# Fitting an antibody to the sheet of ApaG

An exposed β-sheet poses an awkward chemical problem: a binder must cover small and nonpolar side chains while satisfying the polar groups scattered among them. Here the sheet, with its adjoining loops, belongs to the bacterial protein ApaG, and the binder is an antibody Fv. All structures and outcomes below are computed predictions of the interface, not measurements.

Target: MPNYKLQVEVVPQYLPEQSDPAGDLYTFAYSITILNTGDIAAQVISRSWSVNDANGLHEKIKGLGVVGYQPLLQPGEKFQYTSGTRLRTPTGTMHGSYFCVAEDGEKFDVDIPMFVLDALSNESGKRNLH

Starting design: VH: EVQLVESGGGLVQPGGSLRLSCATSGFTLSDAFMSWVRQAPGKGLVWIGEVLGKRGITNYTPSLKDQFTISRDNAKNTLYLQMNSLRAEDTAVYYCTRALFKYGKHWTLVLAYWGQGTLVTVSS VL: DIQMTQSPSSLSASVGDRVTITCRASQDISDNLNWYQQKPGKAPKLLIYYASSLQSGVPSRFSGSGSGTDFTFTISSLQPEDIATYYCQQYVGGPYTFGQGTKLEIK

Here is the predicted structure of the unmutated complex.
């Protein structure tokens, strides 16, 4: 039985120059690496994101592909891309999944583990405790 | 105001090494998405590679990966391009660029700011 | 790598003419395409992103269209200051590749 496995790494970053805190607008980039750690080629077909801000607002984003592309990854191949999102609060979280199809027709989901969006992480010194 | 100023170009012999600098101001370099792009005389633009954000993740055009290294000194607001084993085909103007996200149908990345470039000539 | 092919490689036109440049991608890039202008002796300048979105401060005579693999860049009424080489660039994944350029000259 083939091993259907894509590994996902996410690196988030706050973009202060492309944000407007006075207008409750906080822009973040997230850089993603998708690595086929399985033994069969697989194509990323669509993405699903859950975005949560500090006020408890939950938004879902779904779409075909990633940055306009549906990469087909051979075993050991990777695809890297950077995208963005916007929050009304200086902190929040994202998590999601990719819907994938292997070259044998098998369908599987790949979890994107939750990561924190934090506009306050650039402050000098120590983080404030609650 | 964003400024990018490349320096360190000049004449170098084949097989030599050279380090280019890009002095940056008007933004926080450690947060930025930076690239190097080159242009041989009379030729088109070639993307060399990038350094991304706080973690400094680097990516390169595969054919150039073993020859070039992108680094930065965030305390000095300076981006570097280390070039090794230079050949005549590496003769070009080298540009430092800063990428920004633009919003349209969804988020996209554009090379929004460019320096004036620095000329590297590889010749005996 | 995604290859970008521009056509024509050079062209001459008169002030006031409508100028059209095309760009073809080797695979579907949706609308992830930028257009840059490079005037002689200068660094490139972003004109259009996302195939058709005009960068701030760029005159409205510049426009872009297309999606998938075929893209068009248009100058509706050529001006003397539009002498430049124009480059398309895909942004889907690394390496981010440019077309070979189209050199535009005034007759």
């Amino acid at each position: 039985m083939p091993n259907y496995k894509l590994q996902v790494e996410v690196v988030p970053q706050y973009l202060p120059e492309q944000s407007d805190p006075a207008g409750d607008l906080y822009t973040f980039a997230y850089s993603i690496t998708i690595l086929n750690t399985g033994d069969i080629a697989a194509q990323v077909i669509s993405r699903s994101w859950s975005v949560n801000d500090a006020n408890g607002l939950h938004e879902k984003i779904k779409g075909l592909g990633v940055v306009g592309y549906q990469p087909l990854l051979q075993p050991g191949e990777k695809f890297q891309y950077t995208s963005g999102t916007r929050l009304r609060t200086p902190t929040g979280t994202m998590h999601g999944s990719y819907f994938c199809v292997a070259e044998d027709g098998e369908k599987f989901d790949v979890d994107i583990p939750m990561f924190v969006l934090d506009a306050l992480s650039n402050e000098s010194g120590k983080r404030n405790l609650h | 105001e964003v400024q990018l100023v490349e320096s360190g170009g000049g004449l170098v012999q084949p097989g030599g090494s050279l380090r280019l600098s890009c002095a940056t101001s008007g933004f926080t370099l450690s947060d930025a998405f930076m690239s190097w792009v080159r242009q041989a005389p009379g030729k088109g633009l070639v993307w060399i590679g990038e350094v991304l954000g706080k973690r400094g993740i680097t990516n390169y055009t595969p054919s150039l990966k073993d020859q070039f290294t992108i680094s930065r000194d965030n305390a000095k607001n300076t981006l570097y391009l280390q070039m090794n084993s230079l050949r005549a085909e590496d003769t070009a103007v080298y540009y430092c660029t800063r990428a920004l996200f633009k919003y349209g149908k969804h988020w996209t990345l554009v090379l929004a700011y460019w320096g004036q470039g620095t000329l590297v000539t590889v010749s005996s | 790598d995604i290859q970008m092919t521009q056509s024509p490689s050079s062209l001459s036109a008169s002030v006031g003419d409508r100028v059209t440049i095309t760009c073809r991608a080797s695979q579907d890039i949706s609308d992830n395409l930028n257009w840059y202008q490079q005037k002689p002796g200068k660094a490139p300048k972003l004109l259009i992103y996302y195939a058709s979105s005009l960068q701030s401060g760029v005159p409205s005579r510049f426009s872009g269209s297309g999606s998938g693999t075929d893209f068009t860049f248009t100058i509706s009424s050529l001006q003397p200051e539009d002498i430049a080489t124009y480059y398309c660039q895909q942004y889907v994944g690394g390496p981010y590749t440019f077309g070979q350029g189209t050199k535009l000259e005034i007759k």

Residues are numbered sequentially along each chain, not by an antibody convention. Each round mutates the working design, the best so far, and is compared with it.

## CDR-H3 and its neighbours

Heavy-chain Ile57 rests on the target's Val11. Heavy-chain Phe101 covers the target's Leu15, Ala29, Thr82 and Ser83, and its backbone hydrogen-bonds to Gln18. Is Ile57Thr + Phe101Tyr worth pursuing?

No, it is predicted to bind far worse, and its position on the target becomes uncertain. Both mutations bring hydroxyls into nonpolar contacts, which may be costly, but their effects cannot be separated.

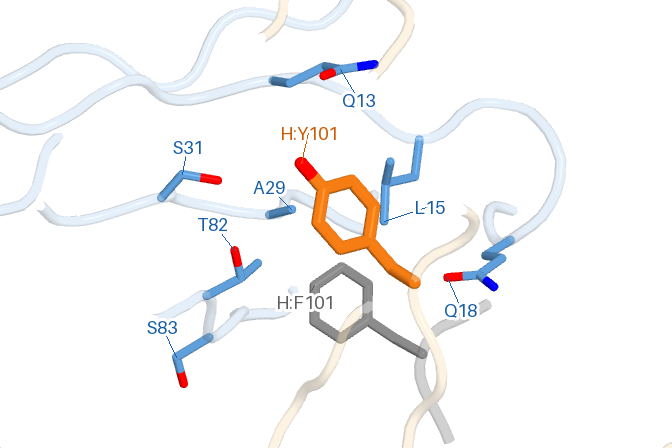
Heavy-chain Phe101Tyr near the target's Leu15, Ala29, Thr82 and Ser83, with the old side chain gray, the new one orange and target residues blue. Each close-up shows one of several predicted models, with close polar atoms joined by dashes; some don't hold up in repeat predictions, and the text doesn't count them.

Light-chain Ser30 lies against the target's Gly68. Does light-chain Ser30Leu + heavy-chain Phe101Tyr bind more tightly than the working design?

No, far less tightly in the prediction, again with no reliable placement. Tyr101 is common to both rounds, which suggests that its hydroxyl lacks room or a partner, although it is never tested alone.

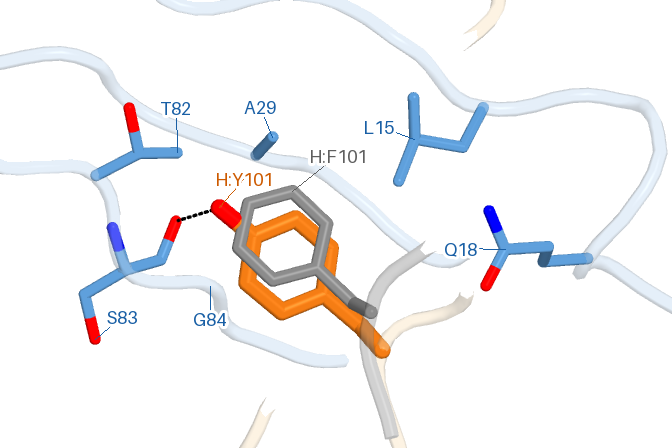
Heavy-chain Phe101Tyr among the target's Leu15, Gln18, Ala29 and Thr82.

Heavy-chain Ala112, at the base of CDR-H3, makes no steady contact with the target. Does Ala112Asp give ApaG a stronger partner?

No, a weaker one is predicted, and the binding mode is unresolved. Contacts do not explain this; the new charge might disturb the loop's footing.

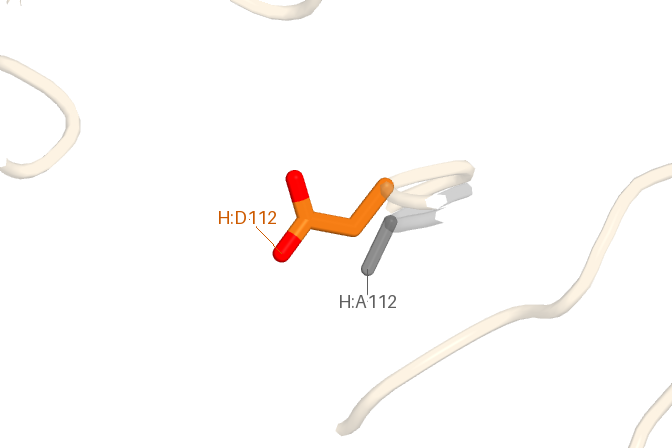
Heavy-chain Ala112Asp, with no target residue close enough to draw.

Heavy-chain Trp107 spans the target's Thr27, Gly84, Thr85 and Arg86 and hydrogen-bonds to the Gly84 backbone. In what direction, if any, does Trp107Phe move binding?

Predicted binding stays about where it is. Phe107 touches only Gly84, but heavy-chain Tyr103 now meets the target's Arg86, and the heavy-chain Lys54 backbone bonds to the target's Gln13. These gains may offset the loss of the indole. The working design keeps tryptophan.

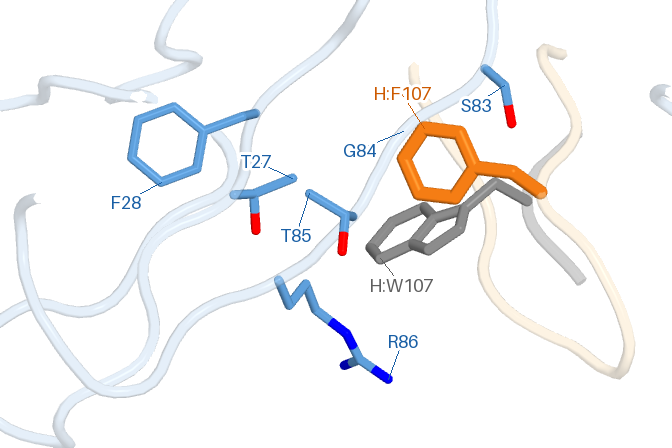
Heavy-chain Trp107Phe beside the target's Thr27, Gly84, Thr85 and Arg86.

## Around the target's Glu17 and Gln13

Heavy-chain Arg98 forms a salt bridge with the target's Glu17. Should Arg98Tyr be considered a downgrade?

Yes, the prediction marks it down and gives no dependable arrangement of the complex. Tyrosine can donate a hydrogen bond but cannot balance a carboxylate's charge, a likely reason for the drop.

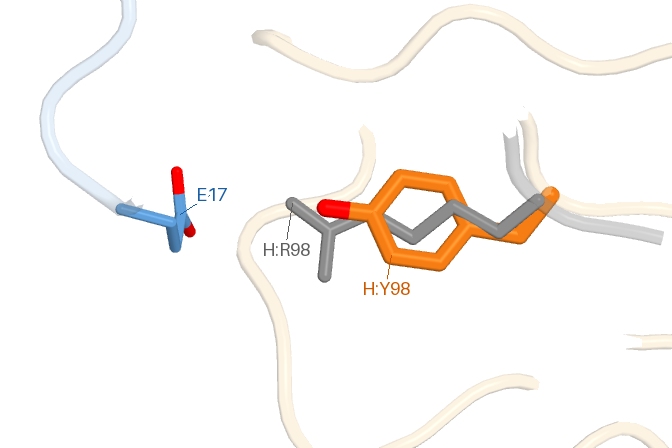
Heavy-chain Arg98Tyr near the target's Glu17.

Heavy-chain Phe33, in CDR-H1, leans on the target's Gln13 and Ala29. Does Phe33Tyr weaken or strengthen the association?

It is expected to weaken it, and the new contacts cannot be read with confidence. Only a hydroxyl is added, so the ring probably occupies a spot ill suited to a polar group.

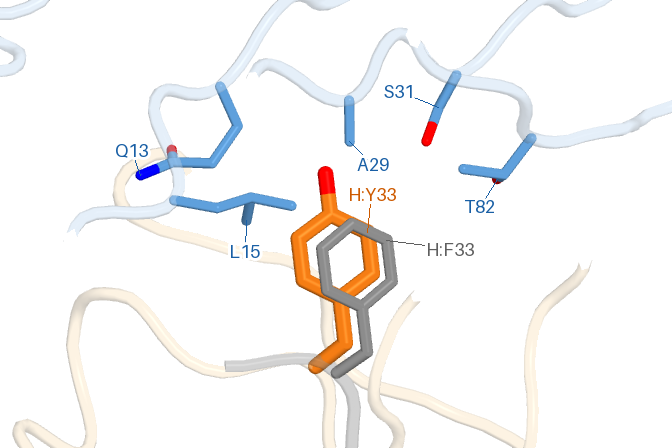
Heavy-chain Phe33Tyr near the target's Gln13, Leu15 and Ala29.

Heavy-chain Gly53 just grazes the target's Gln13, while heavy-chain Arg98 pairs with Glu17. Is Gly53Tyr + Arg98Tyr worth pursuing?

No, it is predicted to bind worse and finds no settled position. Arg98Tyr already does this alone, so we learn only that a ring at position 53 does not rescue it.

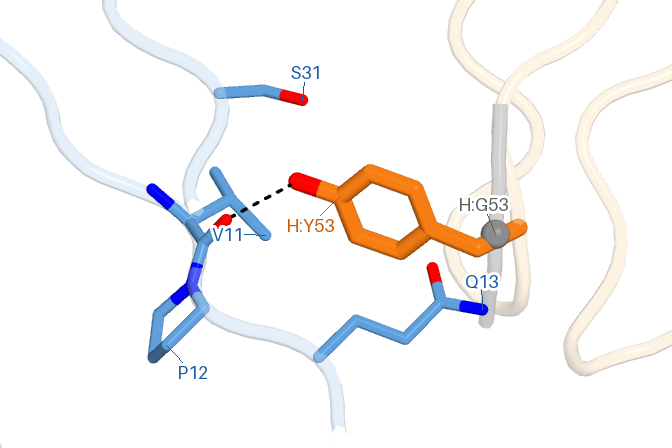
Heavy-chain Gly53Tyr near the target's Val11, Pro12 and Gln13.

Does heavy-chain Arg98Phe, which puts a nonpolar ring in place of the arginine paired with the target's Glu17, bind more tightly?

No, less tightly in the model, with uncertain docking. Neither aromatic residue substitutes for arginine, which supports the inference that the positive charge matters.

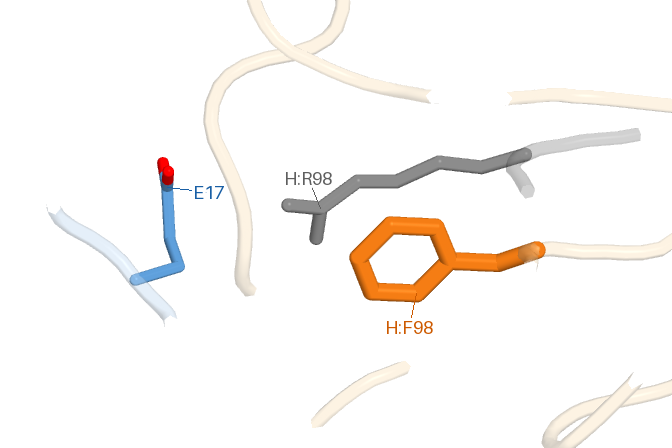
Heavy-chain Arg98Phe near the target's Glu17.

Does heavy-chain Phe33His, changing the ring that rests on the target's Gln13 and Ala29, give ApaG a stronger partner?

No, a much weaker one is predicted, with no trustworthy geometry. Histidine is smaller than phenylalanine and tyrosine is larger, but both are more polar, so polarity is the simplest shared explanation.

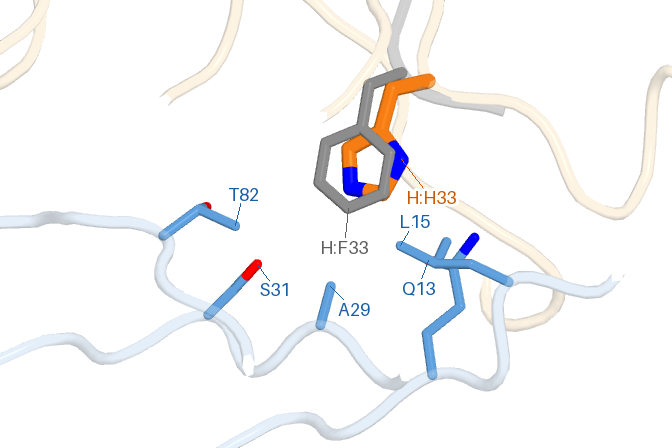
Heavy-chain Phe33His near the target's Gln13, Leu15 and Ala29.

## Where CDR-H3 crosses the strands

Heavy-chain Asp31 bonds through its backbone to the target's Gln13, and heavy-chain Phe101 covers the patch around the target's Leu15 and Ala29. Which way does Asp31Ser + Phe101Gly move binding?

Computed binding stays about level, so neither mutation is kept. Ser31 and Gly101 retain their backbone bonds to Gln13 and Gln18, but the ring's packing is gone. Heavy-chain Trp107 shifts toward the target's Leu15, giving up Thr27 and its bond to Gly84. Heavy-chain Tyr103 reaches the target's Arg86, and heavy-chain Lys54 trades a bond with the target's Asn122 for one with Gln13. The ring at 101 may contribute less than its contacts suggest.

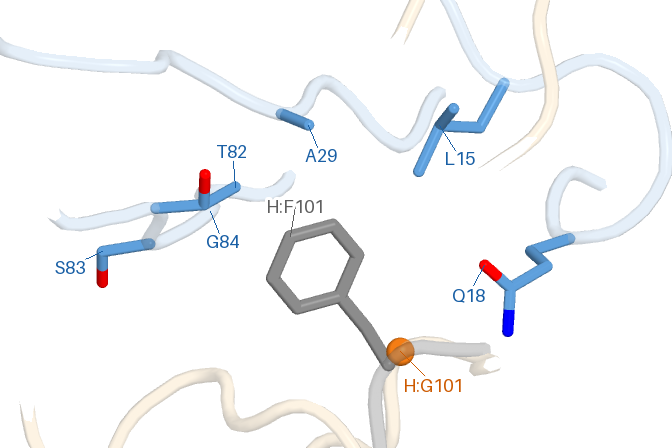
Heavy-chain Phe101Gly near the target's Leu15, Gln18, Ala29 and Ser83.

Heavy-chain Tyr103 has no steady contact in the working design, while heavy-chain Trp107 lies over the target's Thr27 and Gly84 to Arg86. Is Tyr103Pro + Trp107Phe a downgrade?

No, it is a predicted upgrade and becomes the working design. Pro103 meets Arg86, and Phe107 covers the same residues as tryptophan, without the indole's hydrogen bond. Heavy-chain Lys54 switches from the target's Asn122 to Gln13, and light-chain Val92 gains the target's Gly68. Heavy-chain Ile57 leaves the target's Val11, and light-chain Gln27 loses its bond to the target's Tyr69.

Since Trp107Phe alone changes little, the gain appears to need proline, by itself or with phenylalanine. Proline restricts the backbone and may hold the loop in a shape that seats the smaller ring.

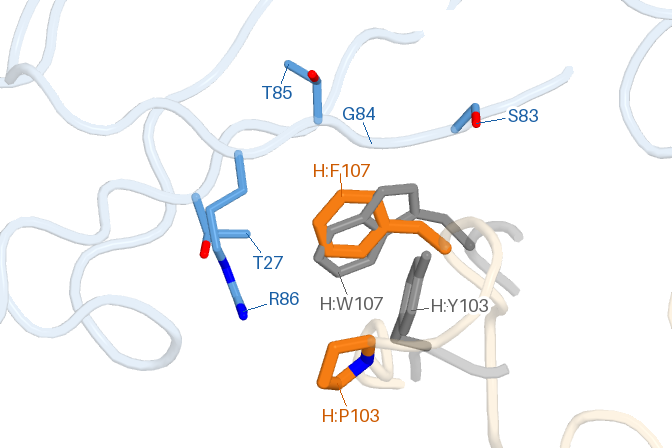
Heavy-chain Tyr103Pro + Trp107Phe beside the target's Thr27, Gly84, Thr85 and Arg86.

Heavy-chain Phe101 still contacts the target's Leu15, Ala29, Thr82 and Ser83. Does Phe101Leu weaken or strengthen the association?

It strengthens it greatly in the prediction, and the mutation joins the working design. Leu101 gives up Thr82 but keeps the rest, including the backbone bond to Gln18. Heavy-chain Phe33 moves from Thr82 to Leu15, heavy-chain Ile57 regains the target's Val11, and heavy-chain Asn59 bonds to the target's Gln80, while light-chain Val92 loses the target's Gly68.

A crowded, nonpolar site would fit all the variants at 101. Tyrosine would overfill it, glycine would relieve crowding but sacrifice packing, and leucine would keep the packing while letting its neighbours settle.

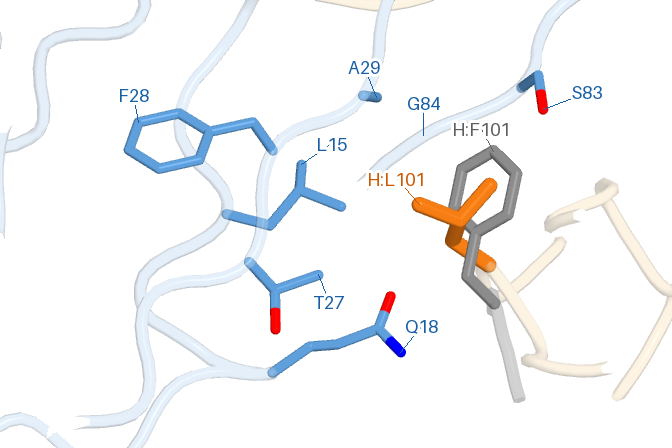
Heavy-chain Phe101Leu among the target's Leu15, Gln18, Ala29 and Ser83.

## The surrounding loops

Heavy-chain Thr28 only brushes the target's Glu17. Is Thr28Val worth pursuing?

Not for binding, which is predicted to be essentially unchanged, so threonine stays. The similarly shaped valine is just as peripheral, suggesting that the hydroxyl does little. A salt bridge appears between heavy-chain Arg55 and the target's Glu9, without evident net benefit.

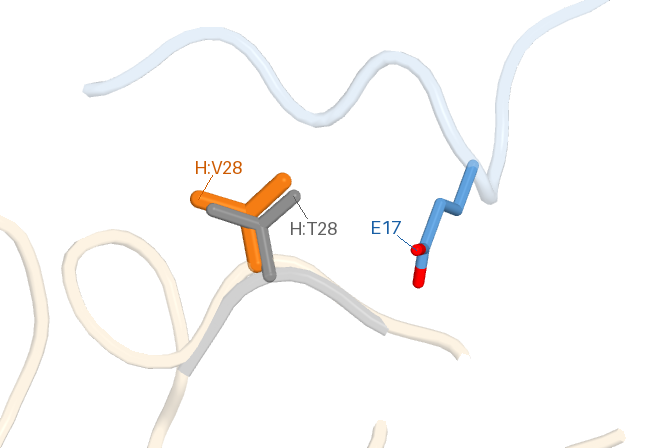
Heavy-chain Thr28Val near the target's Glu17.

Heavy-chain Gly26 has no steady target contact, and heavy-chain Leu109 sits against the target's Thr82. Does Gly26Arg + Leu109Asp bind more tightly?

No, far less tightly by prediction, and the complex has no well-defined arrangement. Burying a carboxylate where leucine sat is a plausible cause, but losing glycine's flexibility could also strain CDR-H1.

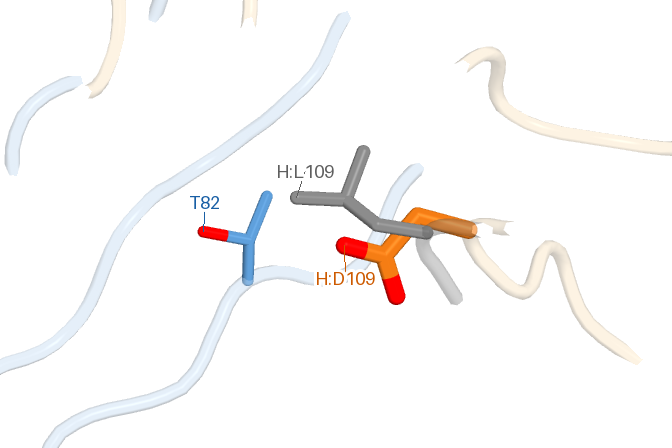
Heavy-chain Leu109Asp near the target's Thr82.

Heavy-chain Gly53 lies at the fringe of the target's Gln13, and heavy-chain Leu100 rests on the target's Gln18. Does Gly53Asp + Leu100Tyr give ApaG a stronger partner?

No, the modelled partner is weaker. Asp53 now presses against Gln13 and Tyr100 still meets Gln18, so the contacts do not explain the decline. An unpaired charge or extra bulk could be responsible.

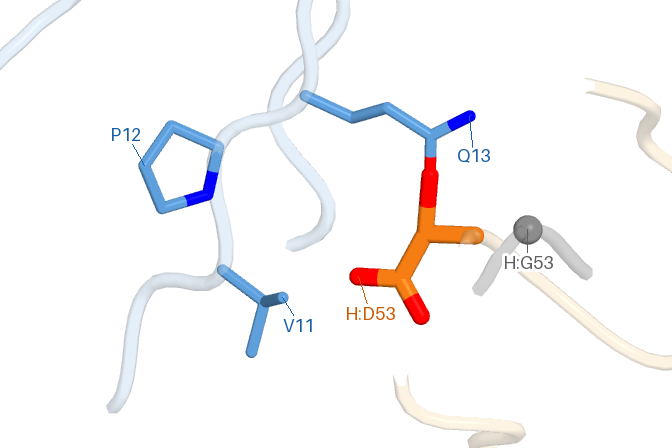
Heavy-chain Gly53Asp near the target's Val11, Pro12 and Gln13.

Heavy-chain Asn59 hydrogen-bonds to the target's Gln80. In what direction does Asn59Leu move binding?

In neither direction to speak of, according to the prediction, and asparagine stays. Leu59 lies against Gln80, apparently exchanging a hydrogen bond for packing of similar value.

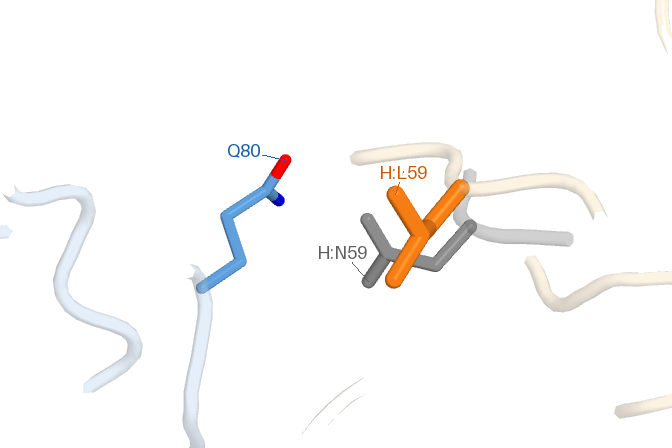
Heavy-chain Asn59Leu beside the target's Gln80.

## What the site asks of a binder

The best design carries heavy-chain Phe101Leu + Tyr103Pro + Trp107Phe. It is predicted to bind far better than the starting design, with a confidently modelled interface.

Final design: VH: EVQLVESGGGLVQPGGSLRLSCATSGFTLSDAFMSWVRQAPGKGLVWIGEVLGKRGITNYTPSLKDQFTISRDNAKNTLYLQMNSLRAEDTAVYYCTRALLKPGKHFTLVLAYWGQGTLVTVSS VL: DIQMTQSPSSLSASVGDRVTITCRASQDISDNLNWYQQKPGKAPKLLIYYASSLQSGVPSRFSGSGSGTDFTFTISSLQPEDIATYYCQQYVGGPYTFGQGTKLEIK

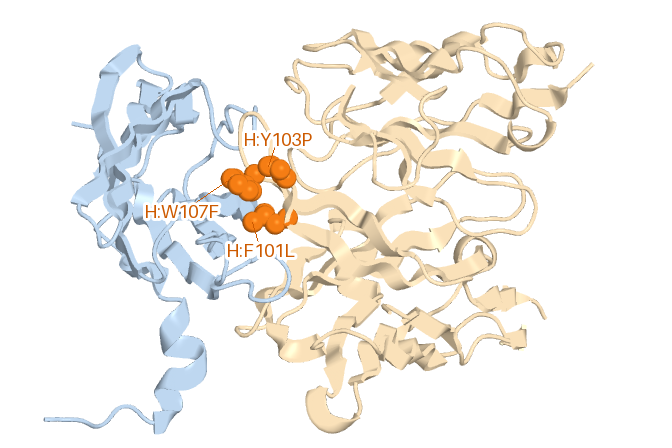
The final complex, with the target pale blue, the binder pale orange and side chains that differ from the start shown as orange spheres.

The predictions favor nonpolar cover for the target's Leu15 and Ala29, from a compact leucine at heavy-chain 101 and phenylalanine at heavy-chain 33. Over the target's Ser83 to Arg86, they favor heavy-chain Phe107 together with Pro103, which probably shapes the loop, as it keeps no steady target contact in the final model. Opposite the target's Glu17, they favor the positive charge of heavy-chain Arg98.

Backbone hydrogen bonds tie heavy-chain 31 and 54 to the target's Gln13, heavy-chain 101 to Gln18 and heavy-chain 107 to Ser83. Light-chain Ile2, Ser30, Asn32 and Val92 hold the target's loop from Val67 to Tyr69. Heavy-chain 28 and 59 accept both the polar and the nonpolar residues tried.

In the heavy chain, the predictions argue against polar rings at 33, aromatics at 98 and aspartate at 112. Tyrosine at 101, aspartate at 109 and replacements for Gly53 also look risky, though each is seen only alongside another mutation.